A nanobody against a DUF721 domain-containing protein

The surface covered by this nanobody was a largely helical face of a DUF721 domain-containing protein from the Bacteroidota/Chlorobiota group. It mixed nonpolar and charged side chains and extended onto the loop at the protein's N-terminus.

Target sequence: MLSGFKSIKEVFENEPKLRGIRSVVKESLAVYDFFIIFPEFKKAVIPQKVEKKRLFLKIENPVWRNELKFKETEIVKKINSHFKTEIIKWIKFIS

Starting nanobody: QVQLVESGGGLVQPGGSLRLSCVDSRSPSYYFTRNWYRQAPGKERELVAALLPLGLTIYADSVKGRFTISRDNAKNTVYLQMRDLKPEDTAVYYCNLFDIVTLEDLPWGQGTQVTVSS

The two are predicted to dock like this:
């Protein structure tokens, strides 16, 4: 119910039921926007999930997986810069 | 940069209907809320309706049951269907996006005028 609120920011700051939605969304962000941030990875990398600020990336090609491991810091920085806040701290590279 | 273009306003008689549209010319992320606000002359801008992630909707008490917010994802367009319009609904209507991660509004559009008059 919006009675007494003049902005959506006030709703998020004062409405208890929205706390759960914000948390669920934050855990999903890097997966949902991954190919917006990295369109060049669309055919090589599959983002799986985020757990405890760890982004799971499935990469079947071992050459690609090895190359991207060396670029982990750059990938993390670009993701967090896109969201203007720390969404992830590191990446788990899986096959 | 996201650019919002509102349309669909106009002059309508009490009891009439209008559908407002807001086209997001960029590819907005799923963590934005899509919101309609209005500002009547001499009043502060107020939230009218919001479409939240996960399909939740929020409405101001003054419009609940008469207004419906929806989105066409293929067209990147959010709608505000207004029915049973009343003179007090007269205002400039604005759509906006709000980032629920950073808790910040994105830049506003220019708005569209709705006038309800007999």
């Amino acid at each position: 119910m919006l009675s007494g609120f003049k902005s959506i920011k006030e709703v998020f700051e004062n409405e208890p039921k929205l706390r759960g939605i914000r948390s669920v969304v934050k855990e999903s962000l890097a997966v949902y926007d991954f190919f917006i941030i990295f369109p060049e990875f669309k055919k090589a990398v599959i983002p799986q999930k985020v757990e405890k600020k760890r982004l799971f990336l499935k990469i079947e090609n071992p050459v690609w997986r090895n190359e991207l491991k060396f670029k982990e810091t750059e990938i993390v920085k670009k993701i967090n810069s896109h969201f203007k806040t720390e969404i992830i701290k590191w990446i788990k590279f899986i096959s | 940069q996201v650019q919002l273009v509102e349309s669909g306003g106009g002059l309508v008689q009490p009891g009439g209907s209008l559908r407002l549209s807001c086209v997001d010319s960029r590819s907005p992320s799923y963590y934005f809320t899509r919101n309609w606000y209005r500002q009547a002359p001499g009043k502060e801008r107020e939230l009218v309706a919001a479409l939240l992630p996960l399909g939740l909707t929020i409405y101001a008490d003054s419009v609940k049951g008469r207004f419906t917010i929806s989105r066409d994802n293929a067209k990147n367009t959010v709608y505000l269907q207004m029915r049973d319009l009343k003179p007090e609904d007269t205002a400039v209507y604005y759509c906006n996006l709000f980032d629920i991660v950073t808790l910040e509004d994105l830049p506003w559009g220019q708005g569209t005028q709705v006038t309800v008059s007999s």

Residues are numbered sequentially along each chain, with no antibody numbering scheme. All structures and binding effects here were computed, and experiments would be needed to confirm them. Each variant was made from the running best and compared with it, and its mutations were kept only if it took over that role.

The first variant combined Leu52Val and Ile58Leu in the binder's CDR2 loop. Leu52 had rested against target Phe12 and Leu18, and Ile58 against target Leu2. With both mutations in place, the target was predicted to be engaged better than by the starting design, and this became the running best. Val52 now met target Ile21, while Leu58 reached Met1 as well as Leu2. Binder Asp61 also gained a hydrogen bond to target Ser3. A closer fit to the N-terminal loop may have outweighed some contacts lost elsewhere.

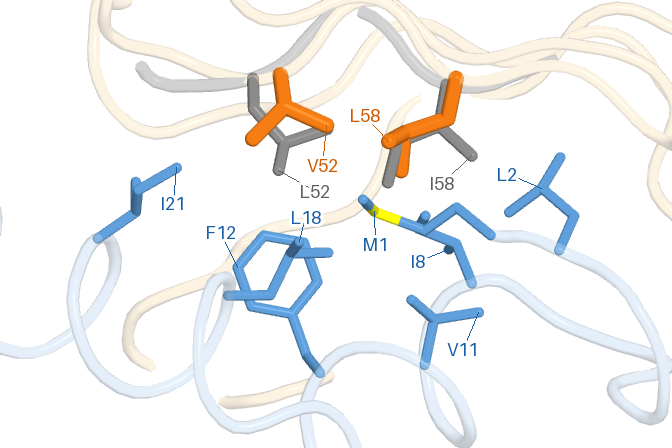
Ile58Leu and Leu52Val near target Met1, Leu2, Phe12 and Ile21, with old side chains gray, new ones orange and target residues blue. The close-ups each come from a single predicted structure, whose polar contacts are dashed; only those that persist from model to model count as bonds in the text.

Next came Tyr30Pro in CDR1 and Tyr59Phe in CDR2. Tyr30 had lain against target Val25, Leu29 and Tyr32 and hydrogen-bonded to the Leu29 backbone, while Tyr59 only grazed Leu2. Were the binder to take on this pair, the predicted result would be a loss of binding. Pro30 kept only target Tyr32, and Phe59 stayed peripheral. Proline's small ring probably could not cover that stretch of helix.

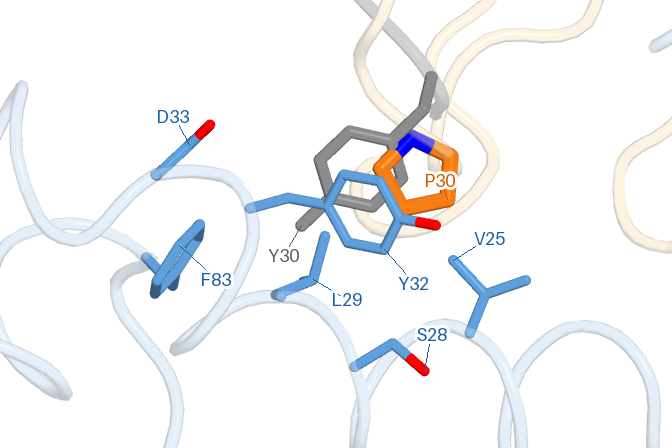
Tyr30Pro beside target Val25, Leu29 and Tyr32.

Leu54Gly and Leu58Ile both fell in CDR2, where Leu54 had touched target Ile21 and Val24, and Leu58 had touched Met1 and Leu2. Making these mutations sent predicted binding down. Gly54 had no lasting contact, and the restored Ile58 no longer reached target Met1. Either loss of nonpolar packing could have been responsible.

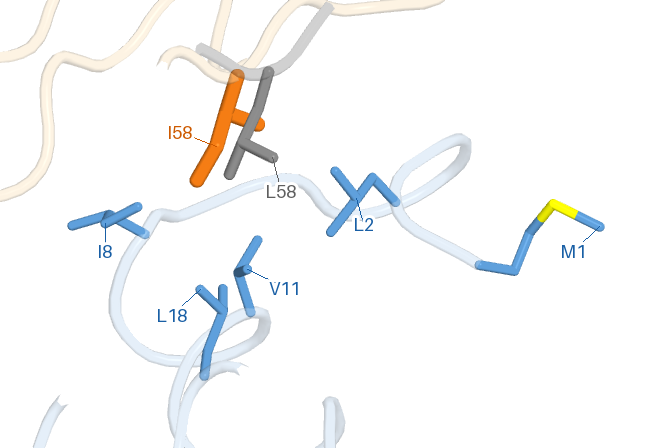
Leu58Ile near target Met1 and Leu2.

Ile100Asp and Val101Trp changed CDR3. Ile100 had nestled against target Phe12, Arg22 and Val25, Val101 had touched Leu29, and both formed backbone hydrogen bonds to Arg22. This variant engaged the target less strongly than the running best did, according to the prediction. Asp100 made only a backbone hydrogen bond to target Lys26, while Trp101 spread over Lys26, Leu29, Thr85 and Ile87. The new packing apparently did not repay the loss of the Arg22 bonds and of isoleucine's nonpolar contacts.

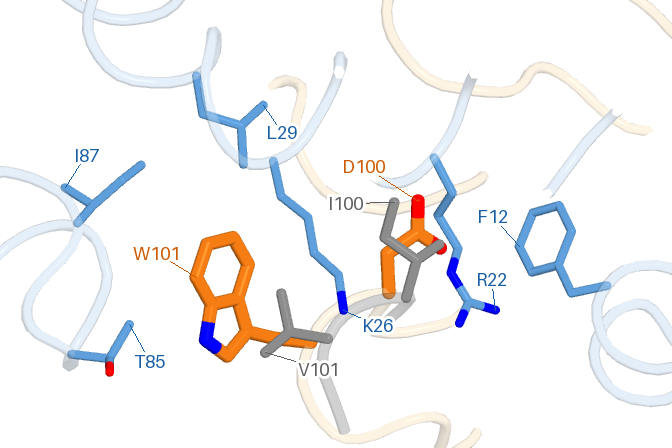
Val101Trp and Ile100Asp near target Phe12, Arg22, Lys26 and Leu29, with the old binder laid onto the new pose.

Tyr30His altered the CDR1 residue lying on target Val25, Leu29 and Tyr32, and Leu56Val shortened a CDR2 residue touching Lys17 and Ile21. The variant was modelled as roughly equivalent to the running best, which stayed in place. His30 retained target Leu29 and Tyr32, and Val56 retained Ile21. A flat ring and a small nonpolar side chain seemed to preserve enough of the fit.

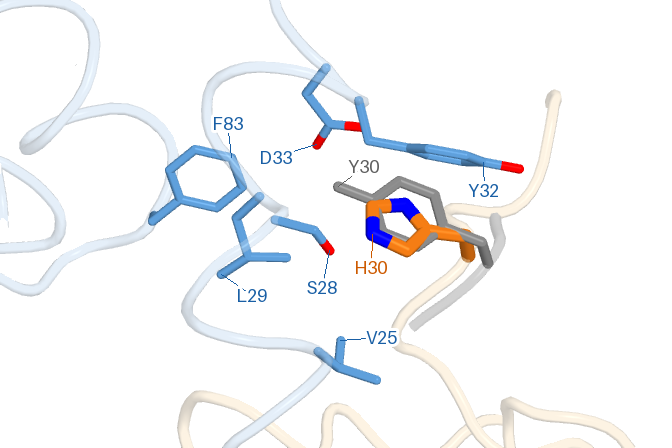
Tyr30His beside target Val25, Leu29 and Tyr32.

Leu103Val and Asp105Phe lay further along CDR3. Leu103 had leaned on target Arg22, and Asp105 had only brushed Ile8. With these in place, the target was predicted to be engaged less well than by the running best. Val103 shifted to target Lys9, Phe105 met Ile8 and Lys9, and binder Phe98 lost target Phe12. The added ring may have disturbed packing that the loop already made.

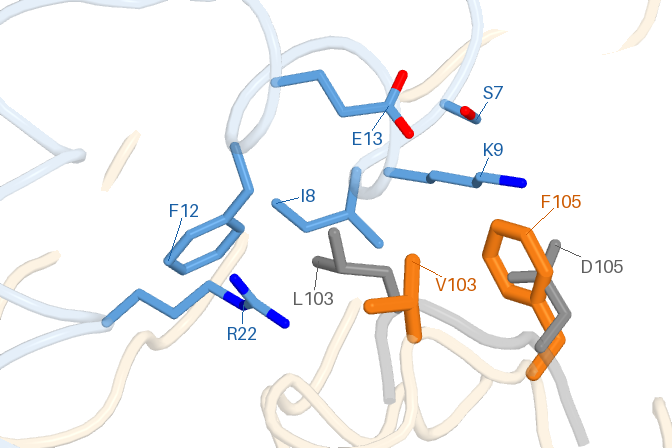
Leu103Val and Asp105Phe near target Ile8, Lys9, Phe12 and Arg22.

Thr33Ile in CDR1 was paired with Ala50Glu in CDR2. Thr33 had contacted target Ile8 and Phe12, and Ala50 lay at the edge of contact with Ile8. Were the binder to adopt both, the computed result would be a large loss of binding. No reliable bound arrangement emerged, so there were no new contacts to read. Crowding by isoleucine, or a glutamate's charge buried beside target Ile8, could explain it.

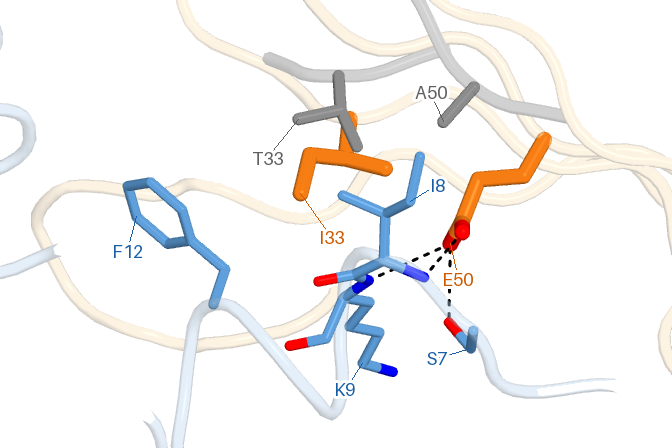
Ala50Glu and Thr33Ile near target Ile8 and Phe12.

Val52Arg and Ile100Thr replaced the CDR2 valine touching target Ile21 and the CDR3 isoleucine on Phe12, Arg22 and Val25. When both were made, predicted binding went down sharply. The binder could not be placed with confidence. Putting a charge and a hydroxyl against a mostly nonpolar surface probably cost too much, since both would have to shed water.

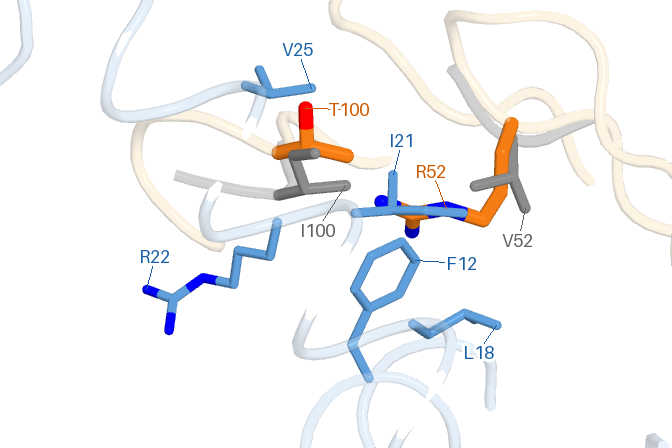
Val52Arg and Ile100Thr near target Phe12, Ile21, Arg22 and Val25, with the variant laid onto the earlier design's pose.

Leu56Phe and Phe98Leu added a ring to CDR2 and removed one from CDR3. Leu56 had touched target Lys17 and Ile21, and Phe98 had covered Ile8, Lys9 and Phe12. This variant was predicted to engage the target less strongly than the running best did. Phe56 kept only target Ile21, and Leu98 held Ile8 and Lys9 but lost Phe12. The missing contact between aromatic rings was a plausible cause.

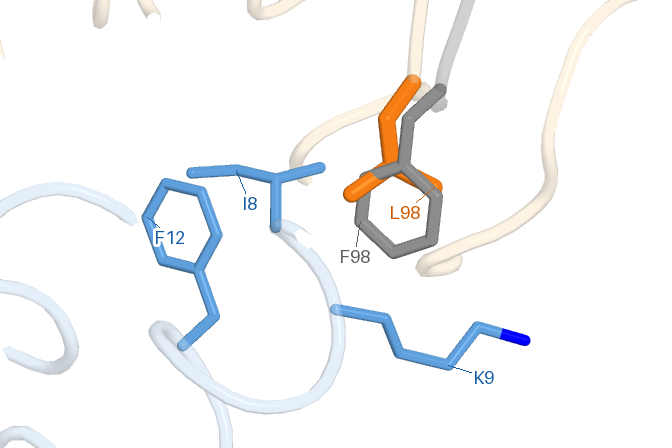
Phe98Leu beside target Ile8, Lys9 and Phe12.

Ile100Gln and Leu103Gln changed the CDR3 residues flanking target Arg22, the first of which also touched Phe12 and Val25. In the modelling, the variant behaved as a compromised binder. Gln100 still met target Phe12 and Val25 but lost Arg22, backbone bond included, and Gln103 only skimmed Lys9 and Arg22. Polar amides seemed poor substitutes for hydrocarbon against the arginine's long stem.

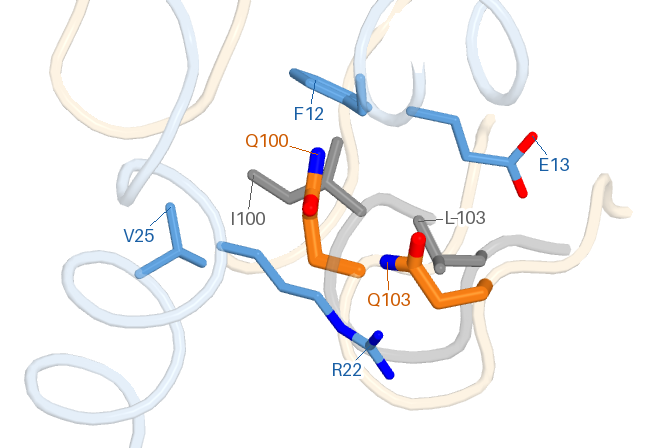
Ile100Gln and Leu103Gln near target Phe12, Arg22 and Val25.

Ile100Gly and Leu103Trp revisited those positions, removing the side chain on target Phe12, Arg22 and Val25 and enlarging its neighbor on Arg22. With these in place, predicted engagement was worse than for the running best. Gly100 kept only the backbone bond to target Arg22. Trp103 spanned Lys9, Phe12, Glu13 and Arg22 and hydrogen-bonded to Glu13, yet this apparently could not make up for the missing isoleucine.

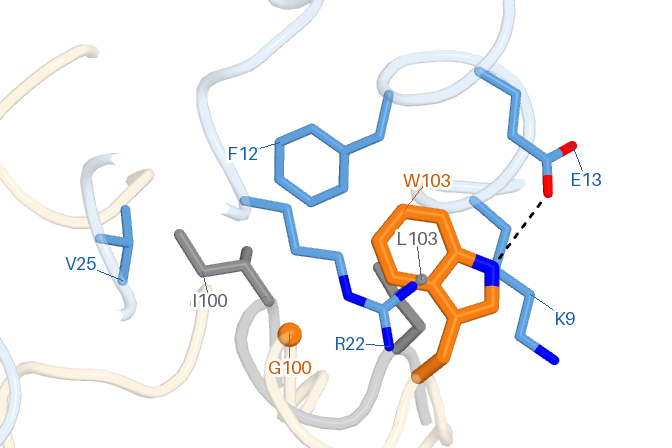
Leu103Trp and Ile100Gly near target Lys9, Phe12, Glu13 and Arg22.

Ile100Gly was then paired with Leu103Ile, again changing the residues that had enclosed target Arg22. Were the binder to carry this pair, the expected result would be a severe loss of binding. No dependable complex was obtained. Only position 103 differed from the previous variant, so tryptophan there had cushioned the glycine mutation better than isoleucine did, perhaps by reaching target Phe12.

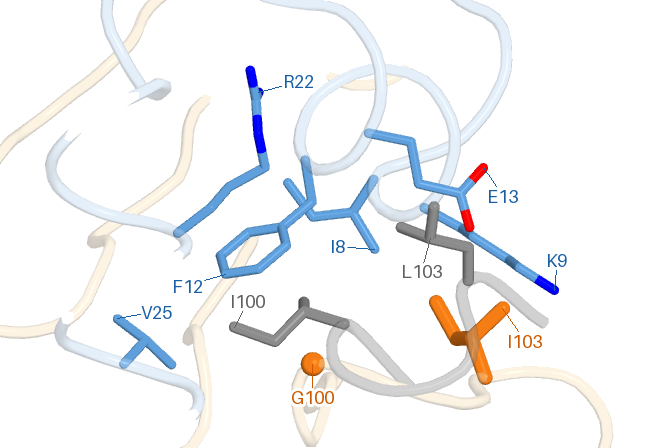
Ile100Gly and Leu103Ile near target Phe12, Arg22 and Val25.

Tyr30Trp, Leu54Val and Val101Tyr involved every CDR. Tyr30 had lain on target Val25, Leu29 and Tyr32, Leu54 on Ile21 and Val24, and Val101 on Leu29, with a backbone bond to Arg22. Making them together lowered predicted binding. Trp30 touched only target Tyr32, and Val54 left Ile21 and Val24. Tyr101 kept the old contacts and added target Lys26, Phe83 and Thr85, with a hydrogen bond to the Phe83 backbone. That gain may have come at the expense of the other loops' fit.

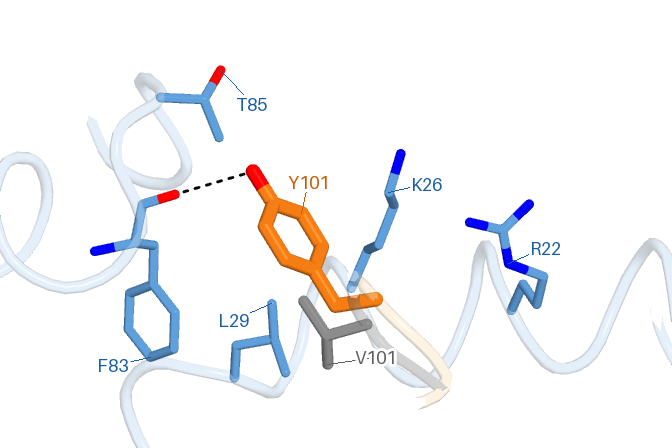
Val101Tyr near target Arg22, Lys26, Leu29, Phe83 and Thr85.

Val52Phe, Leu56Ala and Tyr59Phe were all in CDR2. Val52 had touched target Ile21, Leu56 had touched Lys17 and Ile21, and Tyr59 had grazed Leu2. The variant engaged the target less strongly than the running best did in the prediction. Phe52 met target Phe12 and Leu18, but Ala56 scarcely reached Ile21 and Phe59 made no lasting contact. Binder Leu54 also lost target Ile21, so leaving that residue largely uncovered may have been the cost.

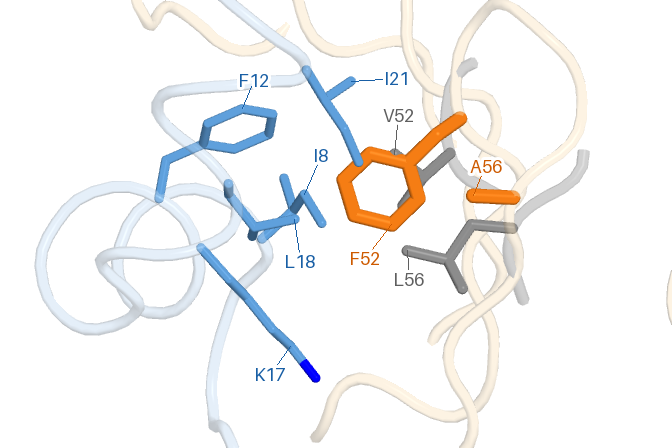
Val52Phe and Leu56Ala near target Phe12, Leu18 and Ile21.

Tyr30Trp returned alongside Phe32Ile in CDR1. Tyr30 had covered target Val25, Leu29 and Tyr32, whereas binder Phe32 had no consistent target contact. This variant was predicted to be an improved binder and became the running best. Trp30 stretched across target Val25, Ser28, Leu29 and Tyr32 and hydrogen-bonded to Asp33, while Ile32 stayed out of the interface. The broad indole ring, with its hydrogen-bond donor, seemed to suit this patch. Tryptophan had sat differently in the earlier variant, however, so its fit probably depended on the accompanying mutations, and Ile32 may have helped shape the loop.

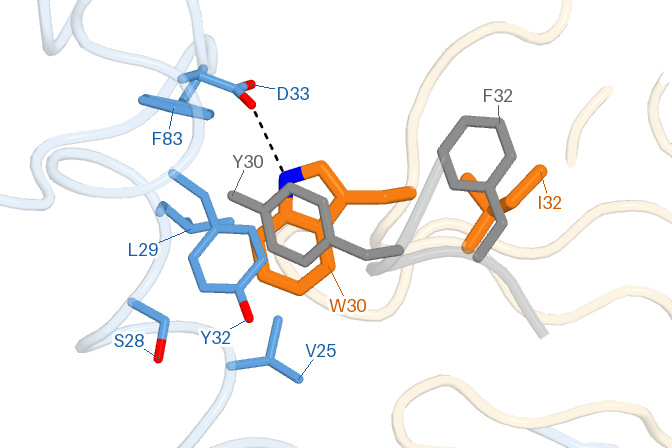
Tyr30Trp and Phe32Ile near target Val25, Ser28, Leu29, Tyr32 and Asp33.

Thr33Ser in CDR1 came with Leu56Ile and Tyr59His in CDR2. Thr33 had contacted target Ile8 and Phe12, Leu56 now rested on Leu18, and Tyr59 brushed Met1 and Leu2. With these in place, the target was predicted to be engaged better than by the running best, and the variant took over. Ser33 only grazed its old partners, Ile56 met target Ile21, and His59 remained peripheral. Binder Val52 gained target Phe12, binder Leu54 regained Ile21, and binder Asp61 added a backbone hydrogen bond to Ser3. The smaller serine may have let CDR2 settle closer, though no mutation could be credited alone.

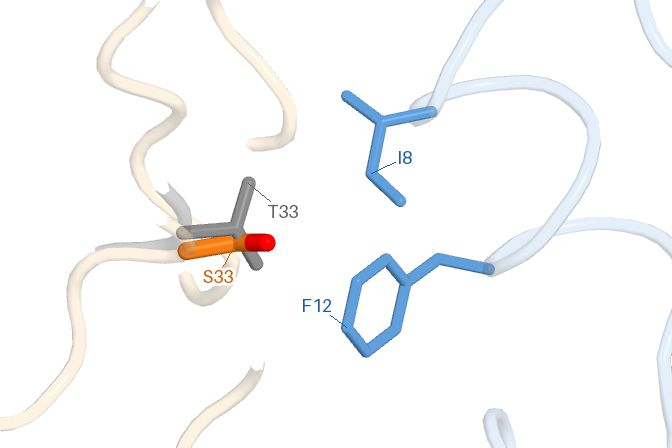
Thr33Ser beside target Ile8 and Phe12.

Ser33Tyr in CDR1 was combined with Phe98Arg and Leu103Gln in CDR3. Ser33 had grazed target Ile8 and Phe12, Phe98 had covered Ile8, Lys9 and Phe12, and Leu103 had leaned on Arg22. Were the binder to take these on, the predicted result would be a large loss of binding. No trustworthy bound structure emerged. Tyrosine may have crowded the site, while arginine would have brought a positive charge against nonpolar residues and close to target Lys9.

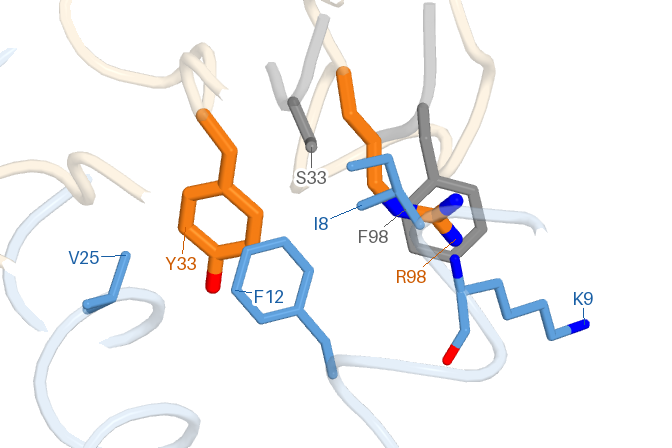
Phe98Arg and Ser33Tyr near target Ile8, Lys9 and Phe12.

The best design overall carried Tyr30Trp, Phe32Ile, Thr33Ser, Leu52Val, Leu56Ile, Ile58Leu and Tyr59His. It was predicted to bind far better than the starting nanobody, with a confidently modelled interface.

Final nanobody: QVQLVESGGGLVQPGGSLRLSCVDSRSPSWYISRNWYRQAPGKERELVAALVPLGITLHADSVKGRFTISRDNAKNTVYLQMRDLKPEDTAVYYCNLFDIVTLEDLPWGQGTQVTVSS

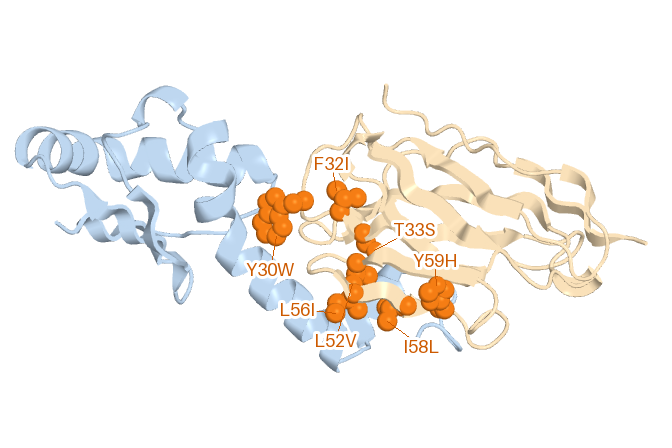
The whole final complex, with the target pale blue, the binder pale orange and side chains that differ from the start as orange spheres.

For this target, the predictions favored close nonpolar packing edged with hydrogen bonds. In CDR3, that meant aromatic Phe98 over target Ile8, Lys9 and Phe12, Ile100 against Phe12, Arg22 and Val25, and Val101 and Leu103 nearby, with backbone bonds to Arg22 preserved. In CDR2, it meant aliphatic side chains at 52, 54, 56 and 58 covering target Leu2, Phe12, Leu18 and Ile21. In CDR1, it meant a flat ring at 30, best of all tryptophan reaching target Asp33, and a small residue at 33. The binder's framework contributed too, through hydrogen bonds from Tyr37 to the target Ile8 backbone and from Asp61 to target Ser3.

Although the mutations were always tested in groups, the predictions argued against charge at binder positions 50, 52 and 98, bulk at 33, polar residues or glycine at 100, and shortening Leu54. Larger rings at 101, 103 and 105 made extra contacts, but none of the variants carrying them improved predicted binding, and each gave up some of the existing packing.